Student: The surface our nanobody covers on this bacterial HicB family protein combines a helix face, neighbouring strands and a short loop.

The target is MNFKIEIEREDDGRWIAEVPDLPGVMTYGKSRDEAMAHVQALALRVLADRLDHAETAPDPLSVTFKAA

The starting nanobody is QVQLQESGGGLVQAGGSLRLSCAASERTDDISTVGWFRQGPGKEREFAAAINWRGGSTYYADSVKGRFTISRDNDKNTVYLQMNSLKPDDTAVYYCAASQFFLRGLVGIEAVYGYWGQGTQVTVSS

Here is the predicted structure of the unmutated complex.
């Protein structure tokens, strides 16, 4: 699975980051690096939750993130 | 390490009210969202309410909307859950949870919360 990260700075100085292909995966950081780290961590927690609640065992995953 | 301590649980008659508190051991930049989850007898733990620390946006499970109000006191590192019009079905252990992430639609997913309290019992008698 290949996920694109979208990241930009807001007027209040926060950095917002999003993974559009994972609904609801967006978060903030105080810097670009922090927002990048946070959004990847959040995405991985969401994917782990999906695996924990899957009715059938999925095939092994490969996960890659790419910043825009 | 952030530690969360719930208080305010107890026994109350149906139609009554309780206020739960969740105190963080110290203020930390690692908390962006605080949520309440509950686990009734023989049930899976479920989302009840959440609040974002910045901006104060609130979220509620349908089963508690209009009856529960979540709020925060930044000066005391404390989140409150005001529970009104309590029903026997509200009987549960209530857990405070905290996430380093700003959350919206993900507030009901336990996996996104990194810090959990020990829980406080709420019992609503008929």
């Amino acid at each position: 699975m290949n996920f694109k990260i979208e990241i930009e700075r807001e007027d209040d100085g926060r950095w917002i980051a999003e993974v559009p292909d994972l609904p609801g995966v967006m978060t903030y950081g105080k810097s670009r690096d922090e927002a990048m780290a946070h959004v990847q961590a959040l995405a991985l927690r969401v994917l782990a939750d999906r695996l924990d609640h899957a009715e059938t065992a999925p095939d092994p995953l490969s996960v890659t993130f790419k910043a825009a | 390490q952030v530690q969360l301590q719930e208080s305010g649980g107890g026994l109350v008659q149906a139609g009554g009210s309780l206020r739960l508190s969740c105190a963080a051991s110290e203020r930390t930049d690692d908390i962006s969202t605080v949520g309440w989850f509950r686990q009734g007898p023989g049930k899976e733990r479920e989302f009840a309410a959440a609040i974002n620390w910045r901006g104060g946006s609130t979220y509620y499970a349908d089963s508690v909307k209009g009856r529960f109000t979540i709020s925060r006191d930044n000066d005391k590192n404390t989140v409150y859950l005001q529970m009104n019009s309590l029903k026997p079905d509200d009987t549960a252990v209530y857990y405070c949870a905290a996430s380093q992430f700003f959350l919206r639609g993900l507030v009901g997913i336990e996996a996104v919360y990194g810090y959990w309290g020990q829980g406080t019992q709420v019992t609503v008698s008929s």

Tutor: Structures and outcomes here are all predictions, untested by experiment. Numbering runs sequentially along each chain. Swapped residues belong to the nanobody, mostly its CDR3 loop, and the residues they touch belong to the target.

Student: One candidate combines Gln100 to Ser, Phe101 to Arg, Phe102 to Met and Leu106 to Trp. Gln100 grazes His38, and Phe101 lies against His38, Ala41, Leu42 and Arg45 on the helix. Phe102 rests on Tyr28 and hydrogen-bonds to Thr27 through the backbone, while Leu106 covers Gly24, Val25, Leu42 and Val46. Does this cost binding?

Tutor: Yes, predicted binding falls sharply, and no reliable pose emerges. Arginine beside Arg45 may be repelled, but the swaps cannot be separated.

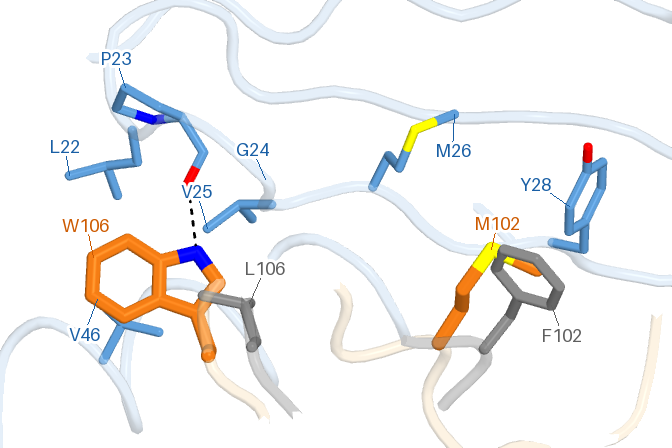
Leu106 to Trp and Phe102 to Met near target Val25 and Tyr28, with old side chains gray, new ones orange and target residues blue. The close-ups each come from a single predicted structure, whose polar contacts are dashed; the text follows the consensus of the predictions, so the two can differ.

Student: Arg54 in CDR2 forms a salt bridge with Asp12 but lies against Arg14, and Arg104 touches Met26. Is Arg54 to Glu with Arg104 to Ile deleterious?

Tutor: No, it is predicted to be advantageous, and becomes the parent sequence. Glu54 has no lasting contact, while Ile104 touches Met26 and Tyr28. Greasier packing on the strand and less repulsion from Arg14 may both help.

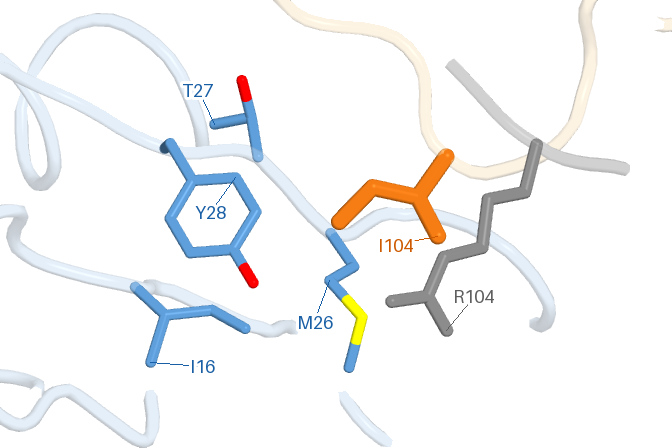
Arg104 to Ile beside target Met26 and Tyr28.

Student: Take Phe101 to Arg, Phe102 to Glu, Ala111 to Val and Tyr113 to Gly. Besides the phenylalanine contacts, Ala111 touches Asp49 and makes a backbone hydrogen bond to Arg45, which Tyr113 brushes. Improvement or regression?

Tutor: A large predicted regression, with no dependable placement. Charges replacing both packing rings are a plausible cause.

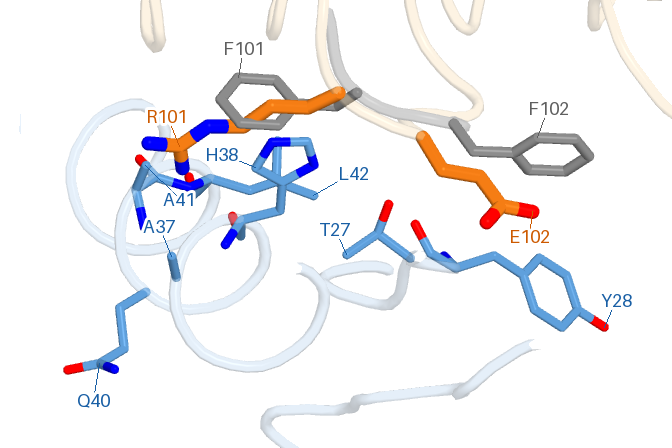
Phe101 to Arg and Phe102 to Glu, overlaid on the parent's pose, near target Tyr28 and His38.

Student: Do Phe101 to Tyr, Leu103 to Tyr, Ile109 to Leu and Gly114 to Ala leave binding unchanged? Phe101 and Leu103 share Leu42, Ile109 touches Asp49, and Gly114 skims Arg45.

Tutor: No, modelled binding drops steeply and the pose becomes uncertain. Two tyrosines may crowd the area around Leu42.

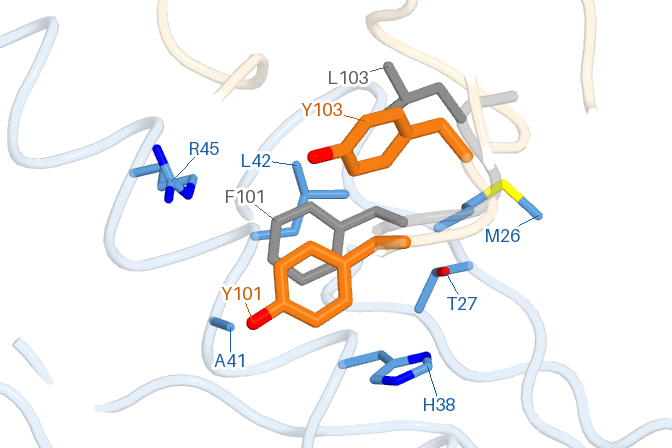
Phe101 to Tyr and Leu103 to Tyr near target His38 and Leu42.

Student: What is expected from Phe101 to Thr with Leu106 to Ser? One covers the helix, the other Gly24 and Val25.

Tutor: Likely much weaker binding than the parent sequence, without a convincing pose. Small polar side chains probably leave both patches poorly covered.

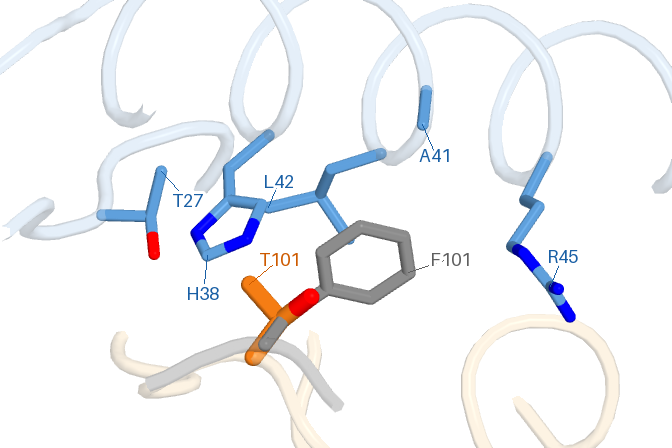
Phe101 to Thr facing target His38, Ala41 and Leu42.

Student: Do Gln100 to Pro, Ile104 to Arg, Val112 to Leu and Gly114 to Asp cost anything? Ile104 sits on Met26 and Tyr28, Val112 on Leu42, and the others only graze the helix.

Tutor: Yes, predicted binding declines. Arg104 keeps Met26 and hydrogen-bonds to Tyr28, Leu112 adds Arg45, and Asp114 forms a salt bridge with Arg45. But Pro100 has no steady partner, and the nanobody's Ala111 leaves Asp49. The new polar bonds apparently fail to repay lost packing or a disturbed loop.

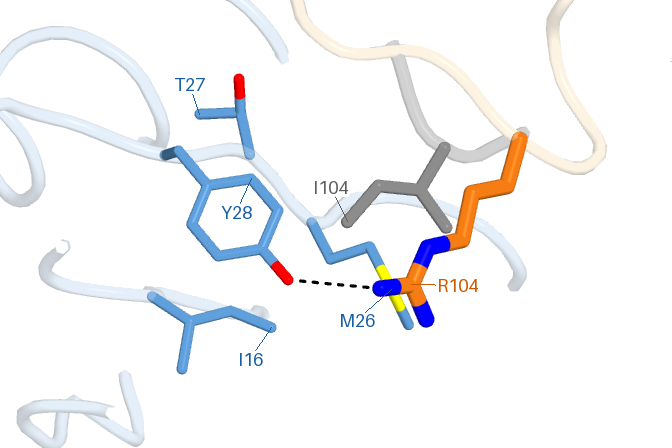
Ile104 to Arg beside target Met26 and Tyr28.

Student: Consider Asp29 to Glu, Phe102 to Tyr, Gly105 to Asp and Ile109 to Thr. Asp29 in CDR1 has a salt bridge to Lys30, Phe102 holds Thr27 and Tyr28, Gly105 skims Gly24, and Ile109 touches Asp49. Is that deleterious?

Tutor: No, computed binding improves, giving a new parent sequence. Tyr102 keeps the old contacts and Asp105 settles against Gly24, while Glu29 and Thr109 make no consistent contact. The salt bridge looks dispensable, though no single swap can be credited.

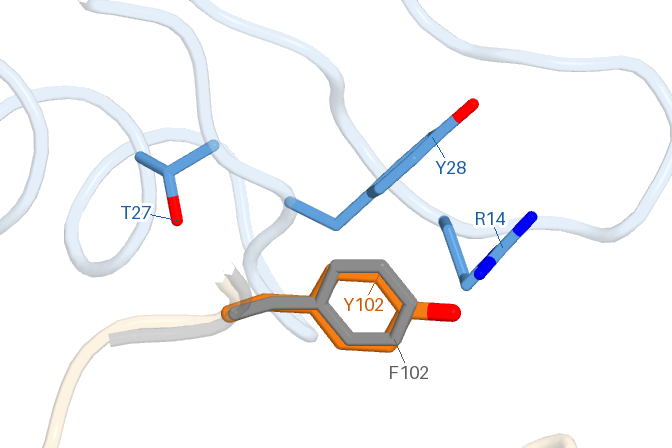
Phe102 to Tyr near target Arg14, Thr27 and Tyr28.

Student: How about Phe101 to Ser, Leu103 to Arg, Asp105 to Pro and Gly114 to Phe? The first two touch the helix, Asp105 touches Gly24, and Gly114 brushes Arg45. Better or worse?

Tutor: Far worse in the prediction, with no settled pose. Leu42 probably misses its hydrophobic partners, and proline may distort the loop.

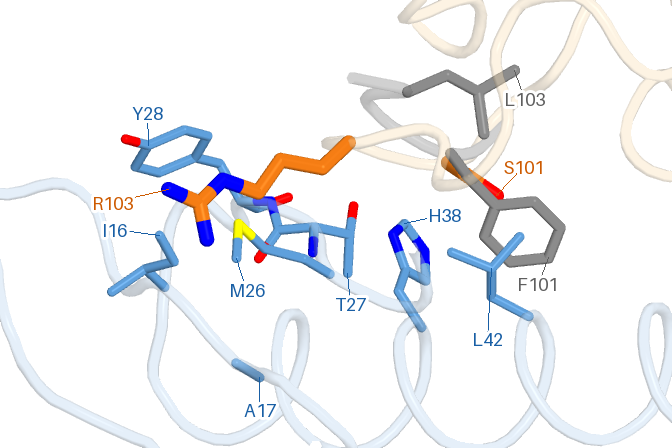
Phe101 to Ser and Leu103 to Arg, overlaid on the parent's pose, near target Met26 and Leu42.

Student: Does Leu103 to Glu with Asp105 to Thr leave binding unchanged? Their partners are Leu42 and Gly24 respectively.

Tutor: No, expected binding plunges and the placement is unreliable. Burying a carboxylate beside Leu42 would be costly.

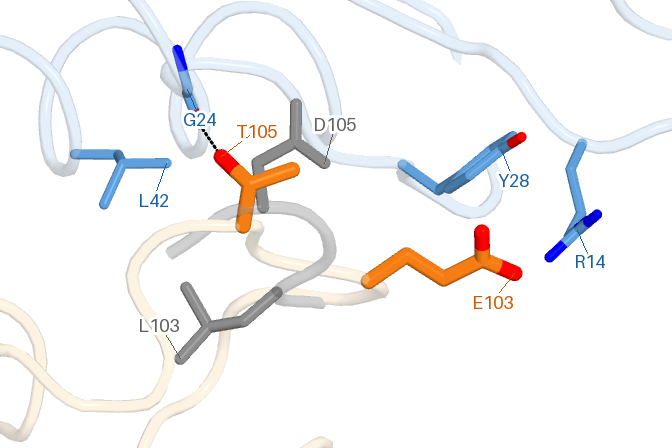
Leu103 to Glu and Asp105 to Thr near target Leu42 and Gly24.

Student: What should we expect of Tyr102 to Phe with Leu106 to Ile? Tyr102 holds Thr27 and Tyr28, and Leu106 touches Gly24, Val25 and Leu42.

Tutor: Likely a severe impairment, with no trustworthy pose. Phe102 served in earlier designs, so isoleucine's branching may be the problem, but the contacts do not settle it.

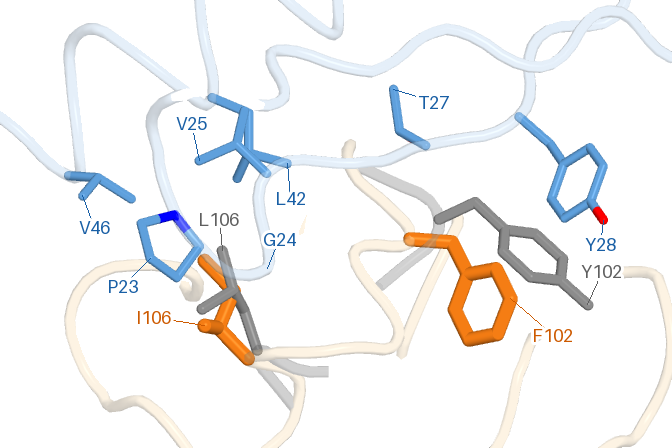
Leu106 to Ile and Tyr102 to Phe, overlaid on the parent's pose, near target Val25 and Tyr28.

Student: Glu54 only brushes Lys30, whereas Phe101 spans the helix face. Does Glu54 to Gln with Phe101 to Ser cost binding?

Tutor: Yes, the predicted loss is large. Gln54 still brushes Lys30, but Ser101 merely grazes Thr27 and His38. Serine is probably too small to cover the helix.

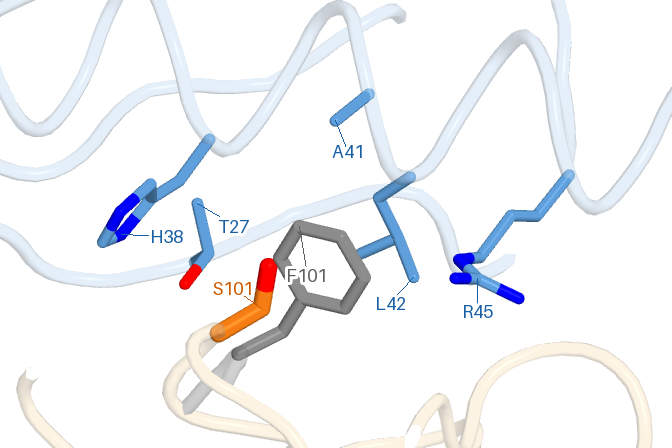
Phe101 to Ser near target Thr27, His38 and Leu42.

Student: Are Phe101 to Tyr, Tyr102 to Lys, Leu103 to Ile and Ile104 to Leu deleterious? Positions 101 and 103 face the helix, and 102 and 104 the strand from Met26 to Tyr28.

Tutor: Yes, strongly so in the model. Ile103 keeps Leu42, but Tyr101 retains only His38 and Ala41, and Leu104 only Met26. Lys102 keeps the backbone bond yet leaves Tyr28 and sits near the like-charged Arg14. The nanobody's Asp105 also loses Gly24, and its Leu106 loses Leu42, suggesting the loop loosens.

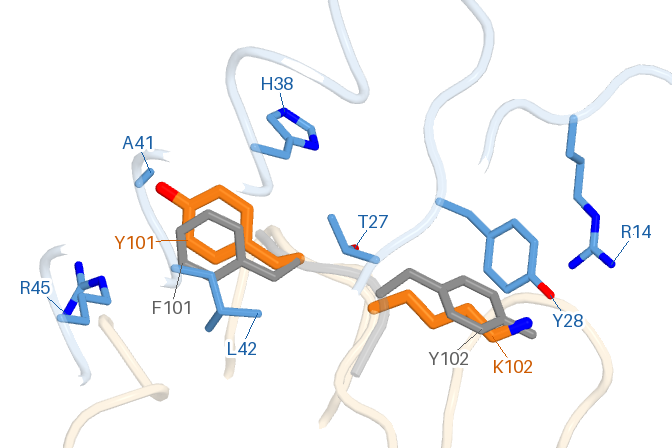
Phe101 to Tyr and Tyr102 to Lys near target Arg14, Tyr28 and His38.

Student: Is Leu103 to Glu with Asp105 to Phe an improvement or a regression? Again the old partners are Leu42 and Gly24.

Tutor: A major predicted regression, with no clear pose. Glu103 now fares badly alongside two different residues at 105, making it the likelier cause.

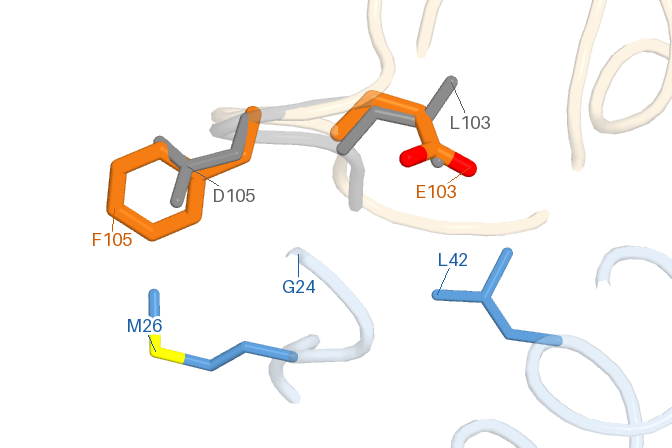
Asp105 to Phe and Leu103 to Glu near target Gly24 and Leu42.

Student: Does Phe101 to Ile with Leu106 to Phe leave binding unchanged? Phe101 stretches from His38 to Arg45, and Leu106 touches Gly24, Val25 and Leu42.

Tutor: No, predicted binding rises, and this becomes the parent sequence. Ile101 keeps His38, Ala41 and Leu42 but not Arg45. Phe106 keeps Gly24 and Val25 and trades Leu42 for Val46, while the nanobody's Leu103 leaves Leu42. Both swaps stay hydrophobic, so the pair may simply fit better.

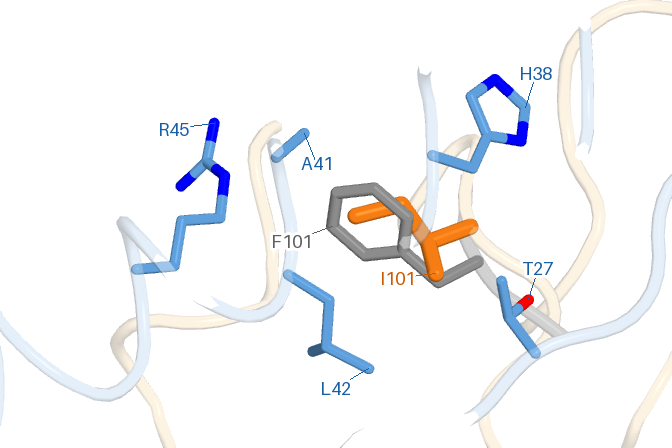
Phe101 to Ile against target His38, Ala41 and Leu42.

Student: What is expected for Ile104 to Met with Asp105 to Ser? Ile104 now lies along Met26, Thr27 and Tyr28, and Asp105 on Gly24.

Tutor: Likely comparable binding, so the parent sequence stays. Both replacements keep those contacts, suggesting that methionine can do the packing and that 105 needs no charge.

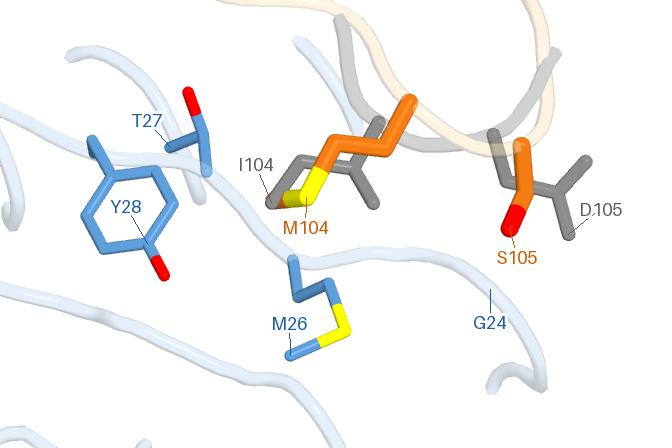
Ile104 to Met and Asp105 to Ser along target Gly24 to Tyr28.

Student: Does Ile101 to Phe with Tyr102 to Gly cost anything? Ile101 sits on the helix, and Tyr102 holds Thr27 and Tyr28.

Tutor: Yes, a great deal of predicted binding. Phe101 regains Arg45 and the nanobody's Leu103 regains Leu42, but Gly102 keeps only the backbone bond. Since Phe101 was tolerated before, the missing ring on Tyr28 is the likelier cause.

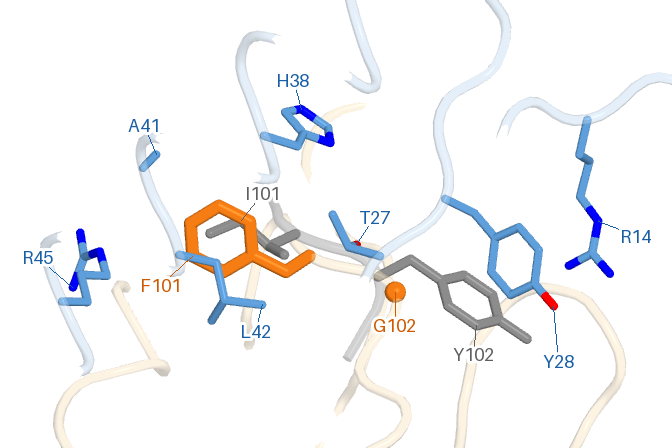
Ile101 to Phe and Tyr102 to Gly near target Tyr28 and His38.

Student: Is Phe106 to Trp with Ala111 to Leu deleterious? Phe106 covers Gly24, Val25 and Val46, and Ala111 meets Arg45 and Asp49.

Tutor: Yes, modelled binding weakens. Trp106 hydrogen-bonds to the Pro23 backbone but loses Val25, while Leu111 keeps its contacts and adds Ala48. The extra bulk may spoil the fit.

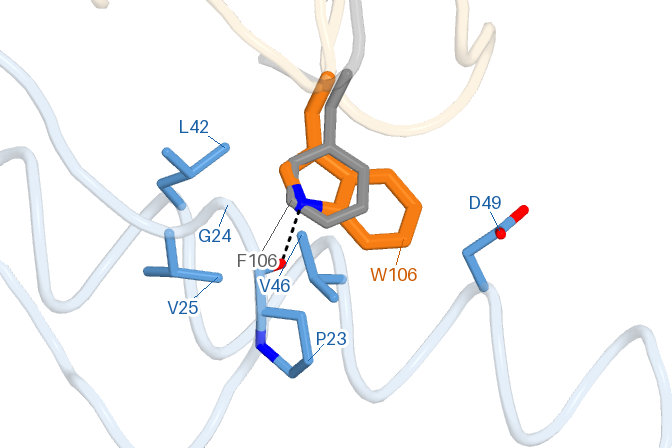
Phe106 to Trp near target Pro23, Val25 and Val46.

Student: Ile101 touches His38, Ala41 and Leu42, and Ile104 runs from Met26 to Tyr28. Does Ile101 to Gln with Ile104 to Leu improve on that or regress?

Tutor: It is a predicted regression. Gln101 keeps only His38 and Leu104 loses Thr27, although the nanobody's Leu103 returns to Leu42. An amide probably suits that nonpolar patch poorly.

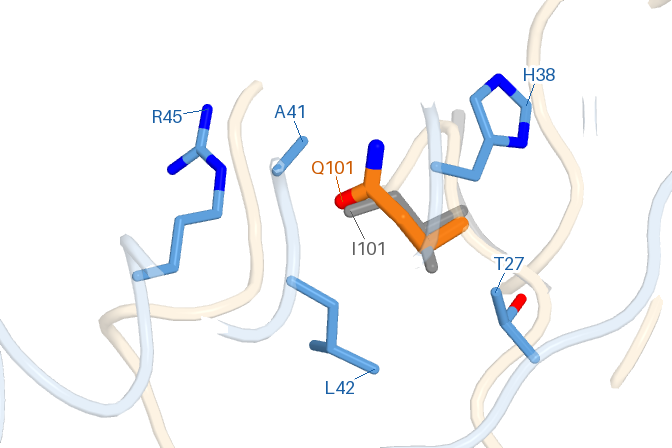
Ile101 to Gln near target His38, Ala41 and Leu42.

Student: Does Tyr102 to Phe with Ala111 to Ser leave binding unchanged? Tyr102 holds Thr27 and Tyr28, and Ala111 meets Arg45 and Asp49.

Tutor: No, predicted binding falls a long way, leaving no credible pose. The contacts do not explain so large an effect. Both reversions to Phe102 fare badly, hinting that the hydroxyl matters, but neither is isolated.

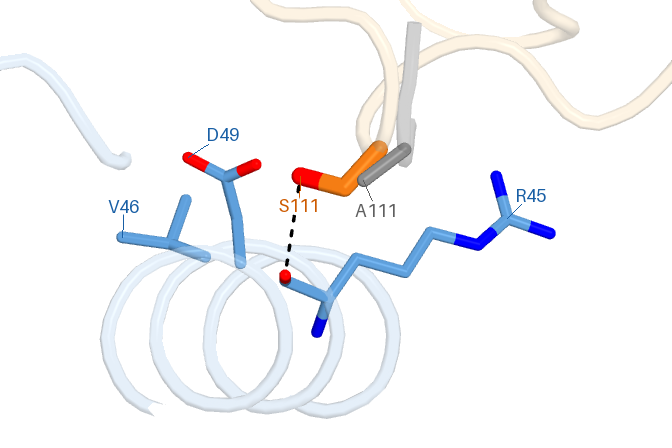
Ala111 to Ser near target Arg45, Val46 and Asp49.

Student: Which design comes out best, and what does this target want?

Tutor: The best carries Glu29, Glu54, Ile101, Tyr102, Ile104, Asp105, Phe106 and Thr109. It has a confident modelled interface and far better predicted binding than the start.

Its sequence is QVQLQESGGGLVQAGGSLRLSCAASERTEDISTVGWFRQGPGKEREFAAAINWEGGSTYYADSVKGRFTISRDNDKNTVYLQMNSLKPDDTAVYYCAASQIYLIDFVGTEAVYGYWGQGTQVTVSS

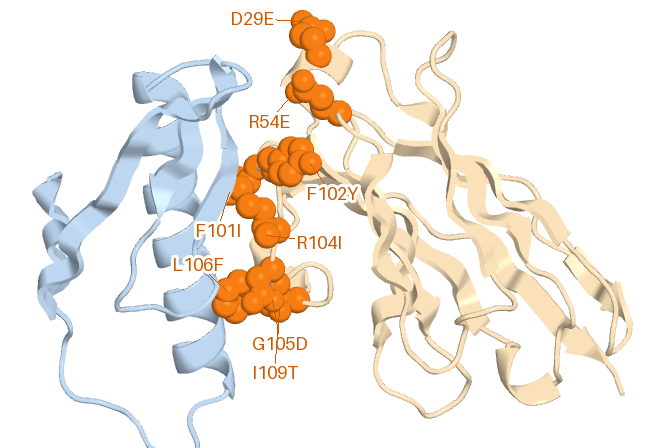
The whole final complex, with the target pale blue, the nanobody pale orange and changed side chains as orange spheres.

Tutor: The predictions favor an interface carried by a largely hydrophobic CDR3. Position 101 suits isoleucine or phenylalanine against His38, Ala41 and Leu42. Position 102 wants a ring, preferably tyrosine, on Tyr28, along with the backbone bond to Thr27. Isoleucine or methionine at 104 covers the strand, and phenylalanine at 106 spans Gly24, Val25 and Val46. Aspartate or serine serves at 105, while Thr109, Ala111 and Val112 complete the helix contacts.

They disfavor polar or charged residues at 101, charge at 103, glycine or charge at 102, and extra bulk at 106 and 111, although each of these comes from combined swaps. Here, added salt bridges and hydrogen bonds appear to be poor substitutes for close nonpolar packing.